# Design review: a minibinder against RNA polymerase sigma-70 factor

The target is RNA polymerase sigma-70 factor from Clostridia.

Target sequence: MIAMYMSFIDSEDDREKFEIIYHEYRKRMVSVAYSILHNSEDAEDAVHETFIRIAKNMKAIDDPRSKKTSAYVITAAKNNAINLFNKNKRACEHIFTGDIGNLTDERFFEKMSLTESYKEIVNAVELLNETYRDVMYYHFVCDMKIKDIADLLGEKPSAVQQKLIRGKKKLLEILDDDLRD

Starting binder: SREERLIRMFLRLAESKEKQVESIRDLIPYADEEDADAAREFVEEFEEEFAELREALREATPENFEEVVEEARDLFTRFFINYNALMDRLSR

Structure prediction before any mutation:
């Protein structure tokens, strides 16, 4: 199972370090990735990509059991999981929204990454017009699927989807106004 | 019933958040002392609160369903804020 990653590693010393990293951190990496992705296959994919990147960068690793190494490895797994989450979200939104999703999505994710406080994001959602507020809250804060939001609010899934499209645009407007100060 | 379906959905969401709590617990040995203390506080608080929410969801009636949903929203909001802030600290 580990042999594929070893093919990227030239030095026997680095292969020994990688073996320690793989067995020491793999389960925790999957847990972190799952906490973001909520899907076992996606979590394993993110961890697989992380190990490929680690294997290609073994020179950066001095002591495989150190706090520095654990932080590096766990952060890499988190970042790959977030990247996969954002990729999946954009693909899903493209299917549902059509042609406007690309430009709005890029601005939306850029703005969210620039927002320094998760309280500011929640506060901005709470400032939305009531038409969008609950849908945006359940989707972005609670991670609910569109179908489940529709069931909870007594609305059609298509209406929830349209509210998400418009709600993201409105949320961007609120977040932009807050940053103008 | 629709209420029973929504309760099962909220129980599934709570279970998912409890898995995220476990992922934070797994990171504690690898954090510096300040971040480890914050992570331990996070785990202790949210582990208890999700257990309480699960009980409230299991005991929910049509009469108090909206109150239980409001309780769930409060917990999910605080979790969103604290989990993501903590994950950012742990990933630095």
């Amino acid at each position: 199972m580990i042999a594929m990653y070893m093919s990227f590693i030239d030095s026997e010393d680095d292969r020994e370090k990688f073996e320690i990293i793989y067995h020491e951190y793999r389960k925790r990496m999957v847990s972190v990735a799952y906490s973001i992705l909520h899907n076992s296959e996606d979590a394993e994919d993110a961890v697989h990509e992380t190990f490929i990147r680690i294997a290609k960068n073994m020179k950066a690793i001095d002591d495989p059991r150190s706090k520095k190494t654990s932080a590096y490895v766990i952060t890499a797994a988190k970042n790959n999981a977030i990247n996969l989450f954002n990729k999946n979200k954009r693909a899903c939104e493209h299917i549902f929204t059509g042609d406007i999703g690309n430009l709005t999505d890029e601005r939306f994710f850029e703005k969210m990454s620039l927002t320094e406080s998760y309280k500011e994001i929640v506060n901005a959602v709470e400032l939305l017009n009531e038409t969008y507020r609950d849908v945006m809250y359940y989707h972005f804060v609670c991670d609910m699927k569109i179908k489940d939001i529709a069931d909870l609010l007594g609305e059609k899934p298509s209406a929830v989807q349209q509210k998400l499209i418009r709600g993201k645009k409105k949320l961007l407007e609120i977040l932009d106004d807050d940053l103008r100060d | 019933s629709r209420e029973e379906r929504l309760i099962r959905m909220f129980l599934r969401l709570a279970e998912s958040k409890e898995k995220q709590v476990e992922s934070i617990r797994d990171l504690i040995p690898y954090a510096d002392e300040e971040d480890a203390d914050a992570a331990r506080e996070f785990v202790e608080e949210f582990e208890e609160e999700f257990a309480e929410l699960r009980e409230a969801l299991r005991e929910a009636t049509p009469e108090n369903f909206e109150e239980v949903v409001e309780e769930a929203r409060d917990l999910f909001t605080r979790f969103f804020i604290n989990y993501n802030a903590l994950m950012d600290r742990l990933s630095r």

Every structure and binding effect described here is predicted by computation, not measured.

## Helix 1 and helix 3 on the target surface

Trial 1 makes S23F+D26Y in binder helix 1, where Ser23 grazes target Ser31 and Ser35, and Asp26 grazes target Arg28 and Ser31. By the model, the variant is about as likely to bind as the starting design, which remains the current lead. The binder shifts, but neither aromatic ring finds a lasting partner.

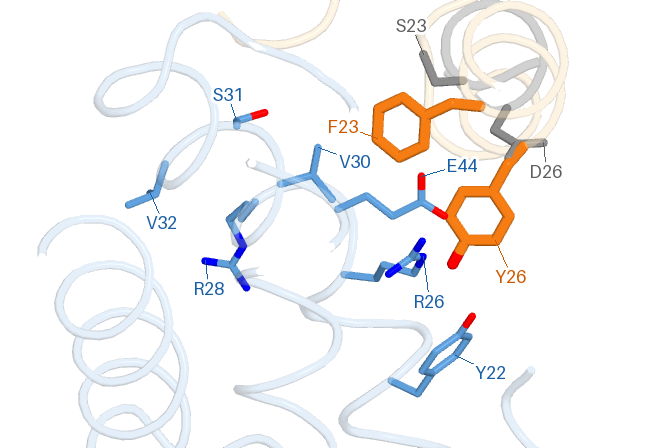
S23F+D26Y, with old side chains in gray, new ones in orange and target residues, including Arg28, Ser31 and Val32, in blue. In every panel, a dashed line is a polar contact in that particular model; the text follows the consensus of the predictions, so the two can differ.

Trial 2 places R73L+F80L in helix 3. Arg73 forms a salt bridge with target Asp134 and contacts Tyr137, while Phe80 sits against target Tyr118, Ile121, Val122 and Val141. The pair is predicted to diminish binding greatly. The model cannot place the variant reliably, and either the lost charge or the lost ring could be responsible.

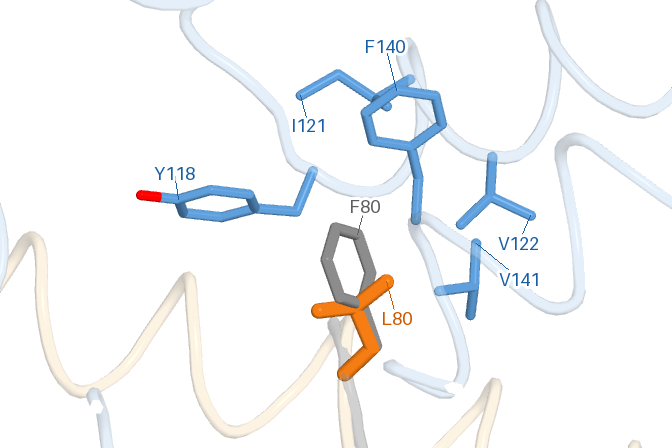
F80L laid onto the lead's pose, with target Tyr118, Ile121, Val122, Phe140 and Val141.

Trial 3, S23H+A31L, changes the lightly engaged Ser23 and the loop residue Ala31, which has no stable target contact. It outperforms the starting design in silico and becomes the current lead. His23 lies against target Ser35 and hydrogen-bonds to His38, and Leu31 reaches target Lys78. As the binder shifts, its Arg5, Leu6 and Leu27 also engage the target's Asp151 backbone, Tyr138 and Ile36, respectively, so the gain may be spread along helix 1.

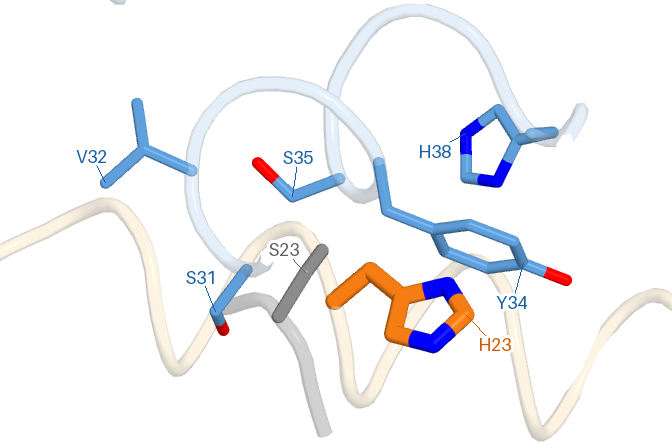
S23H beside target Tyr34, Ser35 and His38.

Trial 4 combines R2W+M9K+T77M+I81R. In helix 1, Arg2 hydrogen-bonds to the backbone of target Leu153, and Met9 rests on target Met144 and Asp148. In helix 3, Thr77 touches target Val122 and hydrogen-bonds to Tyr137, while Ile81 covers target Tyr118, Lys119 and Val122. The calculation strongly disfavors the set. No dependable complex emerges, possibly because two nonpolar packing residues become charged.

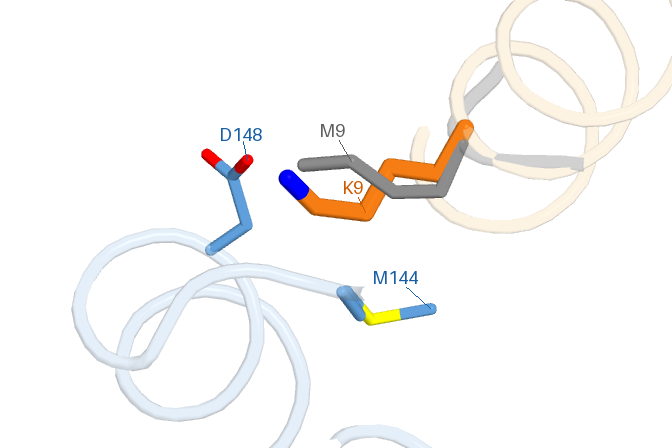
M9K laid onto the lead's pose, with target Met144 and Asp148.

## The target's Tyr34 region and Tyr118 patch

Trial 5 introduces F10Y+H23D+Y30N+Y83F. Beforehand, Phe10 touches target Tyr138, Tyr30 touches target Ile74, and both His23 and Tyr83 hydrogen-bond to target His38. The variant is more likely to bind, by the model, and all four substitutions carry forward.

In a shifted pose, Asp23 hydrogen-bonds to target Tyr34 and Ser40, Asn30 meets target Lys27, Phe83 stays on target His38, and Tyr10 only brushes target Tyr138. Binder Ile24, Leu27 and Met87 gather around target Tyr34, while contacts with target Ile36, Phe85 and Lys89 disappear. A carboxylate accepting hydrogen bonds from hydroxyls, with nonpolar packing on the tyrosine ring, plausibly explains the gain, though no substitution is tested alone.

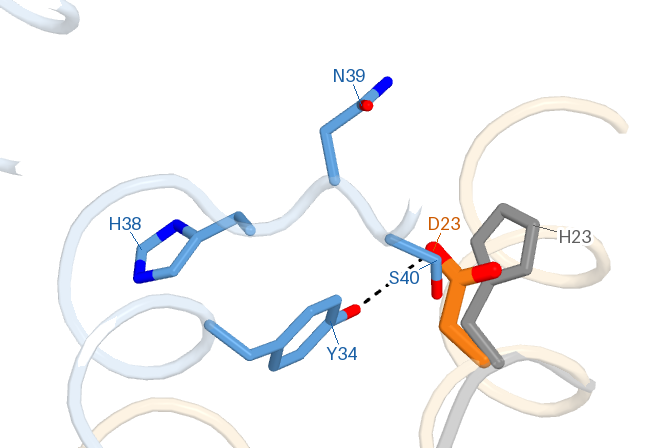
H23D with target Tyr34, His38, Asn39 and Ser40, the old binder laid onto the new pose.

Trial 6, D23M+F80V, replaces the aspartate bonded to target Tyr34 and Ser40 and the ring seated on the target's Tyr118 patch. It underperforms the current lead by a wide margin in silico. Its placement is uncertain, but methionine cannot reproduce a carboxylate's hydrogen bonds, and valine probably covers too little of the patch.

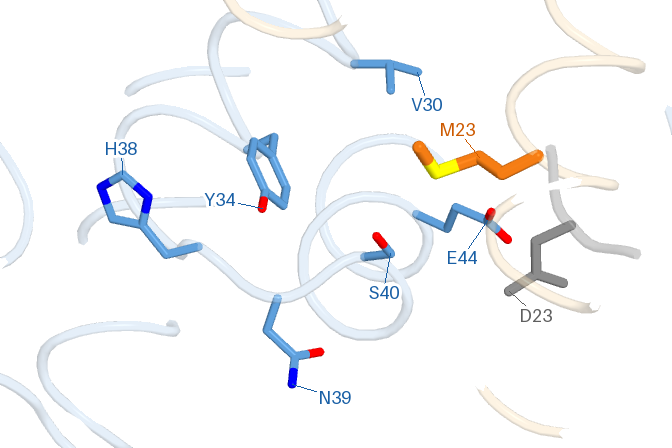
D23M near target Tyr34, His38, Ser40 and Glu44.

Trial 7 makes M9K+N30W in helix 1, where Met9 lies on target Met144 and Asp148, and Asn30 on target Lys27. Binding is predicted to diminish sharply, and no reliable arrangement is found. Lysine might seem a good partner for target Asp148, yet both variants carrying M9K fare badly. Methionine's packing may matter more, although the bulky Trp30 could also be the cause here.

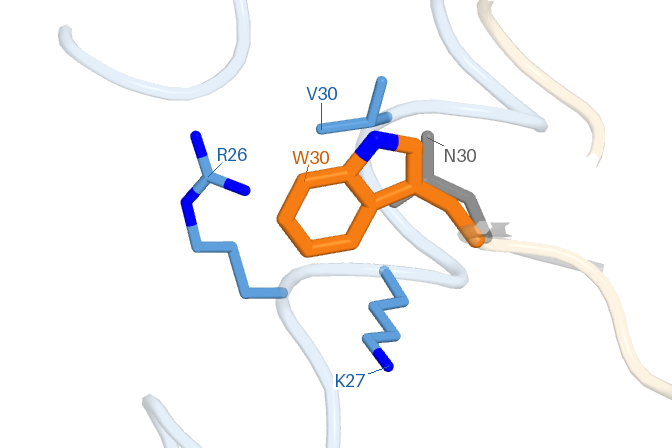
N30W laid onto the lead's pose, with target Arg26, Lys27 and Val30.

Trial 8 tests R5E+L31G+F80Y+F83E. Arg5 hydrogen-bonds to the backbone of target Asp151, Leu31 skims target Ser31, Phe80 occupies the Tyr118 patch, and Phe83 leans on target His38. By the model, this variant is far less likely to bind. With no trustworthy pose, the reasons are tentative: Glu5 brings negative charge toward target Asp151, and positions 80 and 83 both become more polar where they had been packing.

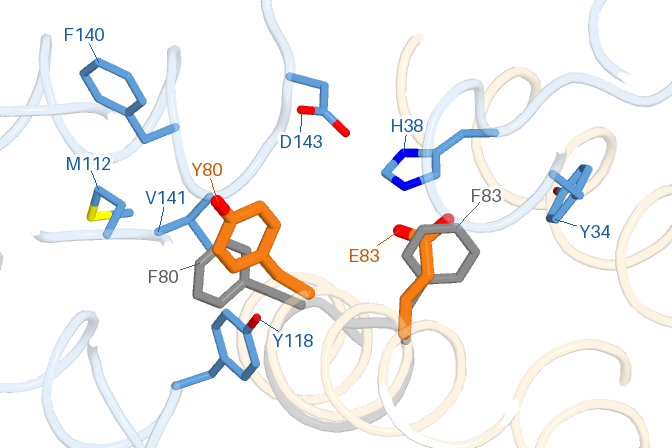
F80Y+F83E laid onto the lead's pose, with target Tyr34, His38, Tyr118, Phe140 and Val141.

Trial 9, D23S+F80W, again alters the binder's partner for target Tyr34 and Ser40 together with its ring on the Tyr118 patch. The calculation disfavors it. Trp80 keeps the patch contacts and adds a hydrogen bond to the backbone of target Phe140, while Ser23 turns to target Ser35 and His38. The binder shifts, gaining target Leu114 and Thr115, but its Ile24 and Leu27 leave target Tyr34 and its Arg5 releases target Asp151. The patch seems able to hold a larger ring, so the cost may lie along helix 1.

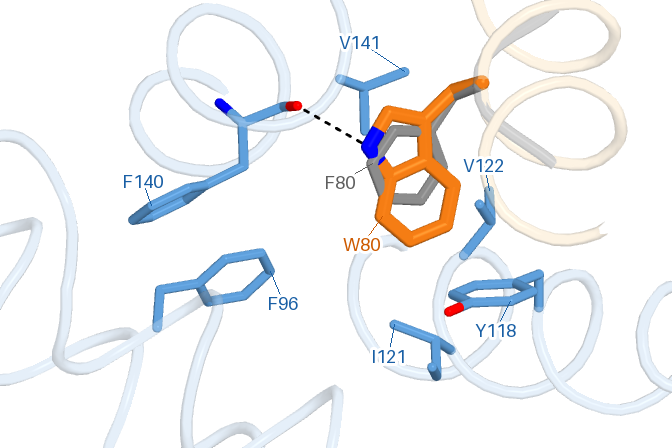
F80W with target Tyr118, Ile121, Val122, Phe140 and Val141, the old binder laid onto the new pose.

Trial 10 puts L27I+N30D late in helix 1, where Leu27 contacts target Ser31 and Tyr34, and Asn30 contacts target Lys27. The variant underperforms in silico. Ile27 moves to target Val32, and Asp30 touches target Ile74 and forms a salt bridge with Arg28. The accompanying shift costs binder Asp23 its hydrogen bonds and pulls binder Ile24 off target Tyr34, which apparently outweighs the new charge pair.

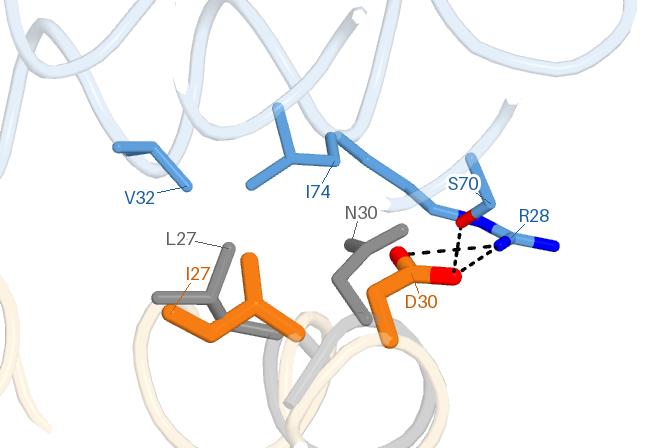
L27I+N30D with target Arg28, Val32, Ser70 and Ile74, the old binder laid onto the new pose.

Trial 11 is R5M+D23P+I81L+F83E. Arg5 bonds to the target's Asp151 backbone and Asp23 to target Tyr34 and Ser40, while Ile81 rests on target Tyr118 and Lys119, and Phe83 on target His38. The set is strongly disfavored by the calculation, which settles on no clear pose. Proline may disturb helix 1 as well as remove hydrogen bonds, but the other changes could contribute.

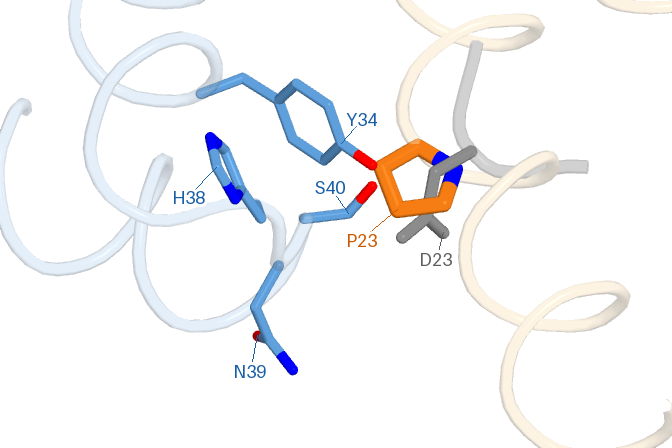
D23P laid onto the lead's pose, with target Tyr34, His38, Asn39 and Ser40.

## Around target Arg28, Ser31 and Tyr34

Trial 12 makes L90W+S91G at the end of helix 3. Leu90 only brushes target Ser31, Val32 and Ser35, and Ser91 has a backbone hydrogen bond with target Lys78. The pair is predicted to boost binding and joins the current lead. Trp90 lies against target Ser31 and Tyr34 and makes a backbone hydrogen bond with target Arg28, whereas Gly91 makes little contact. Binder Leu27 gains target Val30, and binder Asp35 forms a salt bridge with target Arg28. The broad indole probably covers surface that leucine could not, and glycine may help the helix end adjust.

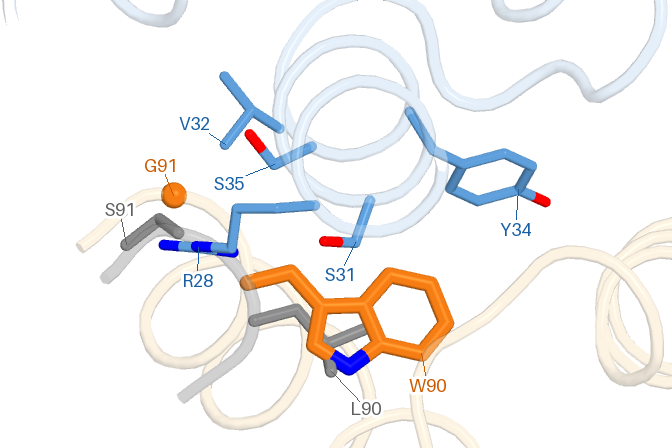
L90W+S91G beside target Arg28, Ser31, Val32, Tyr34 and Ser35.

Trial 13, L27Q+F80H, changes two packing residues: Leu27, on target Val30, Tyr34 and Ser40, and Phe80, on the Tyr118 patch including Phe140. The variant is much less likely to bind, by the model, and cannot be positioned with confidence. Both replacements are polar and would likely give up water for little return on these largely nonpolar surfaces.

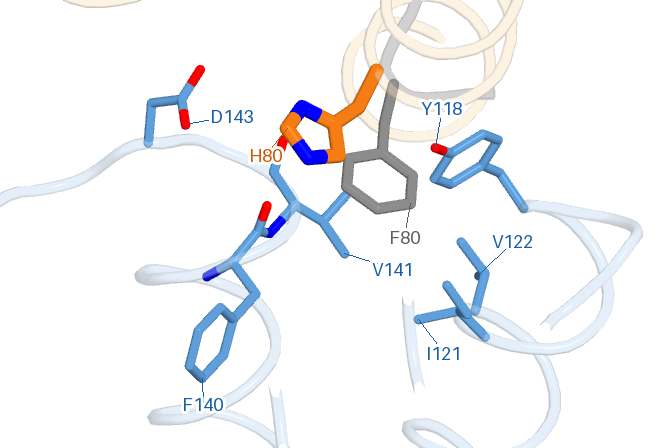
F80H laid onto the lead's pose, with target Tyr118, Ile121, Val122, Phe140 and Val141.

Trial 14 introduces L31F+D35W. Loop residue Leu31 touches target Ser31, while Asp35 in helix 2 hydrogen-bonds to that serine and pairs with target Arg28. In silico, the variant underperforms severely. Phe31 meets target Lys27, Trp35 finds no stable partner, and binder Gln20 loses its hydrogen bonds to target Tyr34 and His38. Binder Leu27 also leaves target Val30. Removing the salt bridge or adding bulk here may loosen the neighboring contacts.

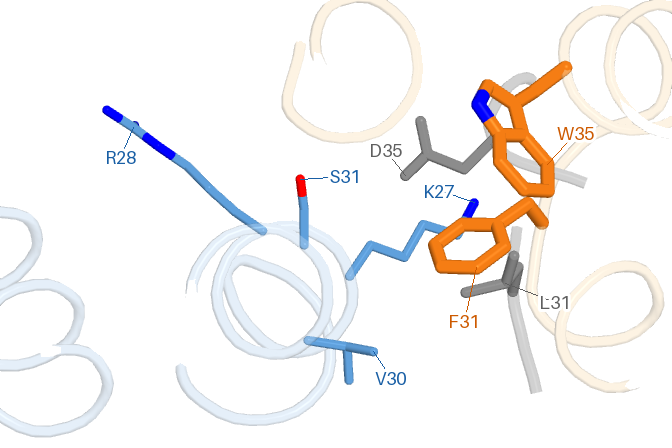
L31F+D35W beside target Lys27, Arg28, Val30 and Ser31.

Trial 15, D35L+W90Q, replaces the aspartate paired with target Arg28 and the tryptophan lying on target Ser31 and Tyr34. It is predicted to diminish binding greatly. Leu35 makes no lasting contact, and Gln90 merely skims target Arg28, Ser31 and Val32. Binder Asp23 gains packing on target Tyr34 but loses its hydrogen bonds to Ser40. The result fits a role for both the acid and the indole, without separating them.

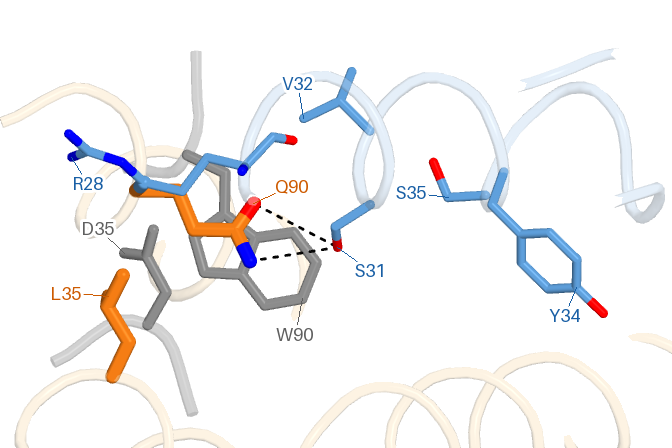
D35L+W90Q beside target Arg28, Ser31, Val32, Tyr34 and Ser35.

## The interface as a whole

The best design is the lead from trial 12, which carries F10Y+S23D+Y30N+A31L+Y83F+L90W+S91G. By the model, it is far more likely to bind than the starting design, and its interface is predicted with confidence.

Final binder: SREERLIRMYLRLAESKEKQVEDIRDLIPNLDEEDADAAREFVEEFEEEFAELREALREATPENFEEVVEEARDLFTRFFINFNALMDRWGR

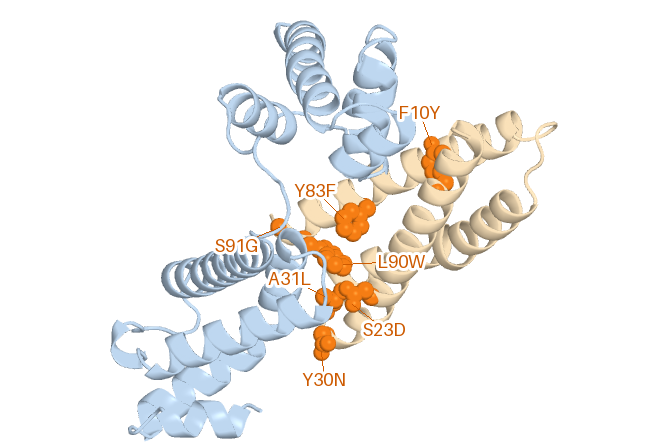
The final complex, with the target in pale blue, the binder in pale orange and side chains that differ from the start as orange spheres.

On helix 3, the predictions favor phenylalanine at binder position 80, against target Tyr118, Ile121, Val122, Phe140 and Val141. Binder Thr77 and Ile81 flank it, and binder Arg73 pairs with target Glu126. Early in helix 1, they favor keeping the nonpolar Leu6, Met9 and Leu13 against the target surface around Met144 and Leu152.

Around target Tyr34, the favored binder has aspartate at 23 and glutamine at 20 for hydrogen bonds, with Ile24, Leu27, Met87 and a large aromatic at 90 for packing. It also keeps an aromatic at 83 on target His38 and an acid at 35 for target Arg28.

The calculation disfavors variants with smaller or more polar residues at binder position 80, lysine at 9, glutamate at 83, or loss of the acids at 23 and 35. It also disfavors those that gain contacts elsewhere while pulling away from target Tyr34. Because every trial changes several residues, each of these preferences is an inference from combinations.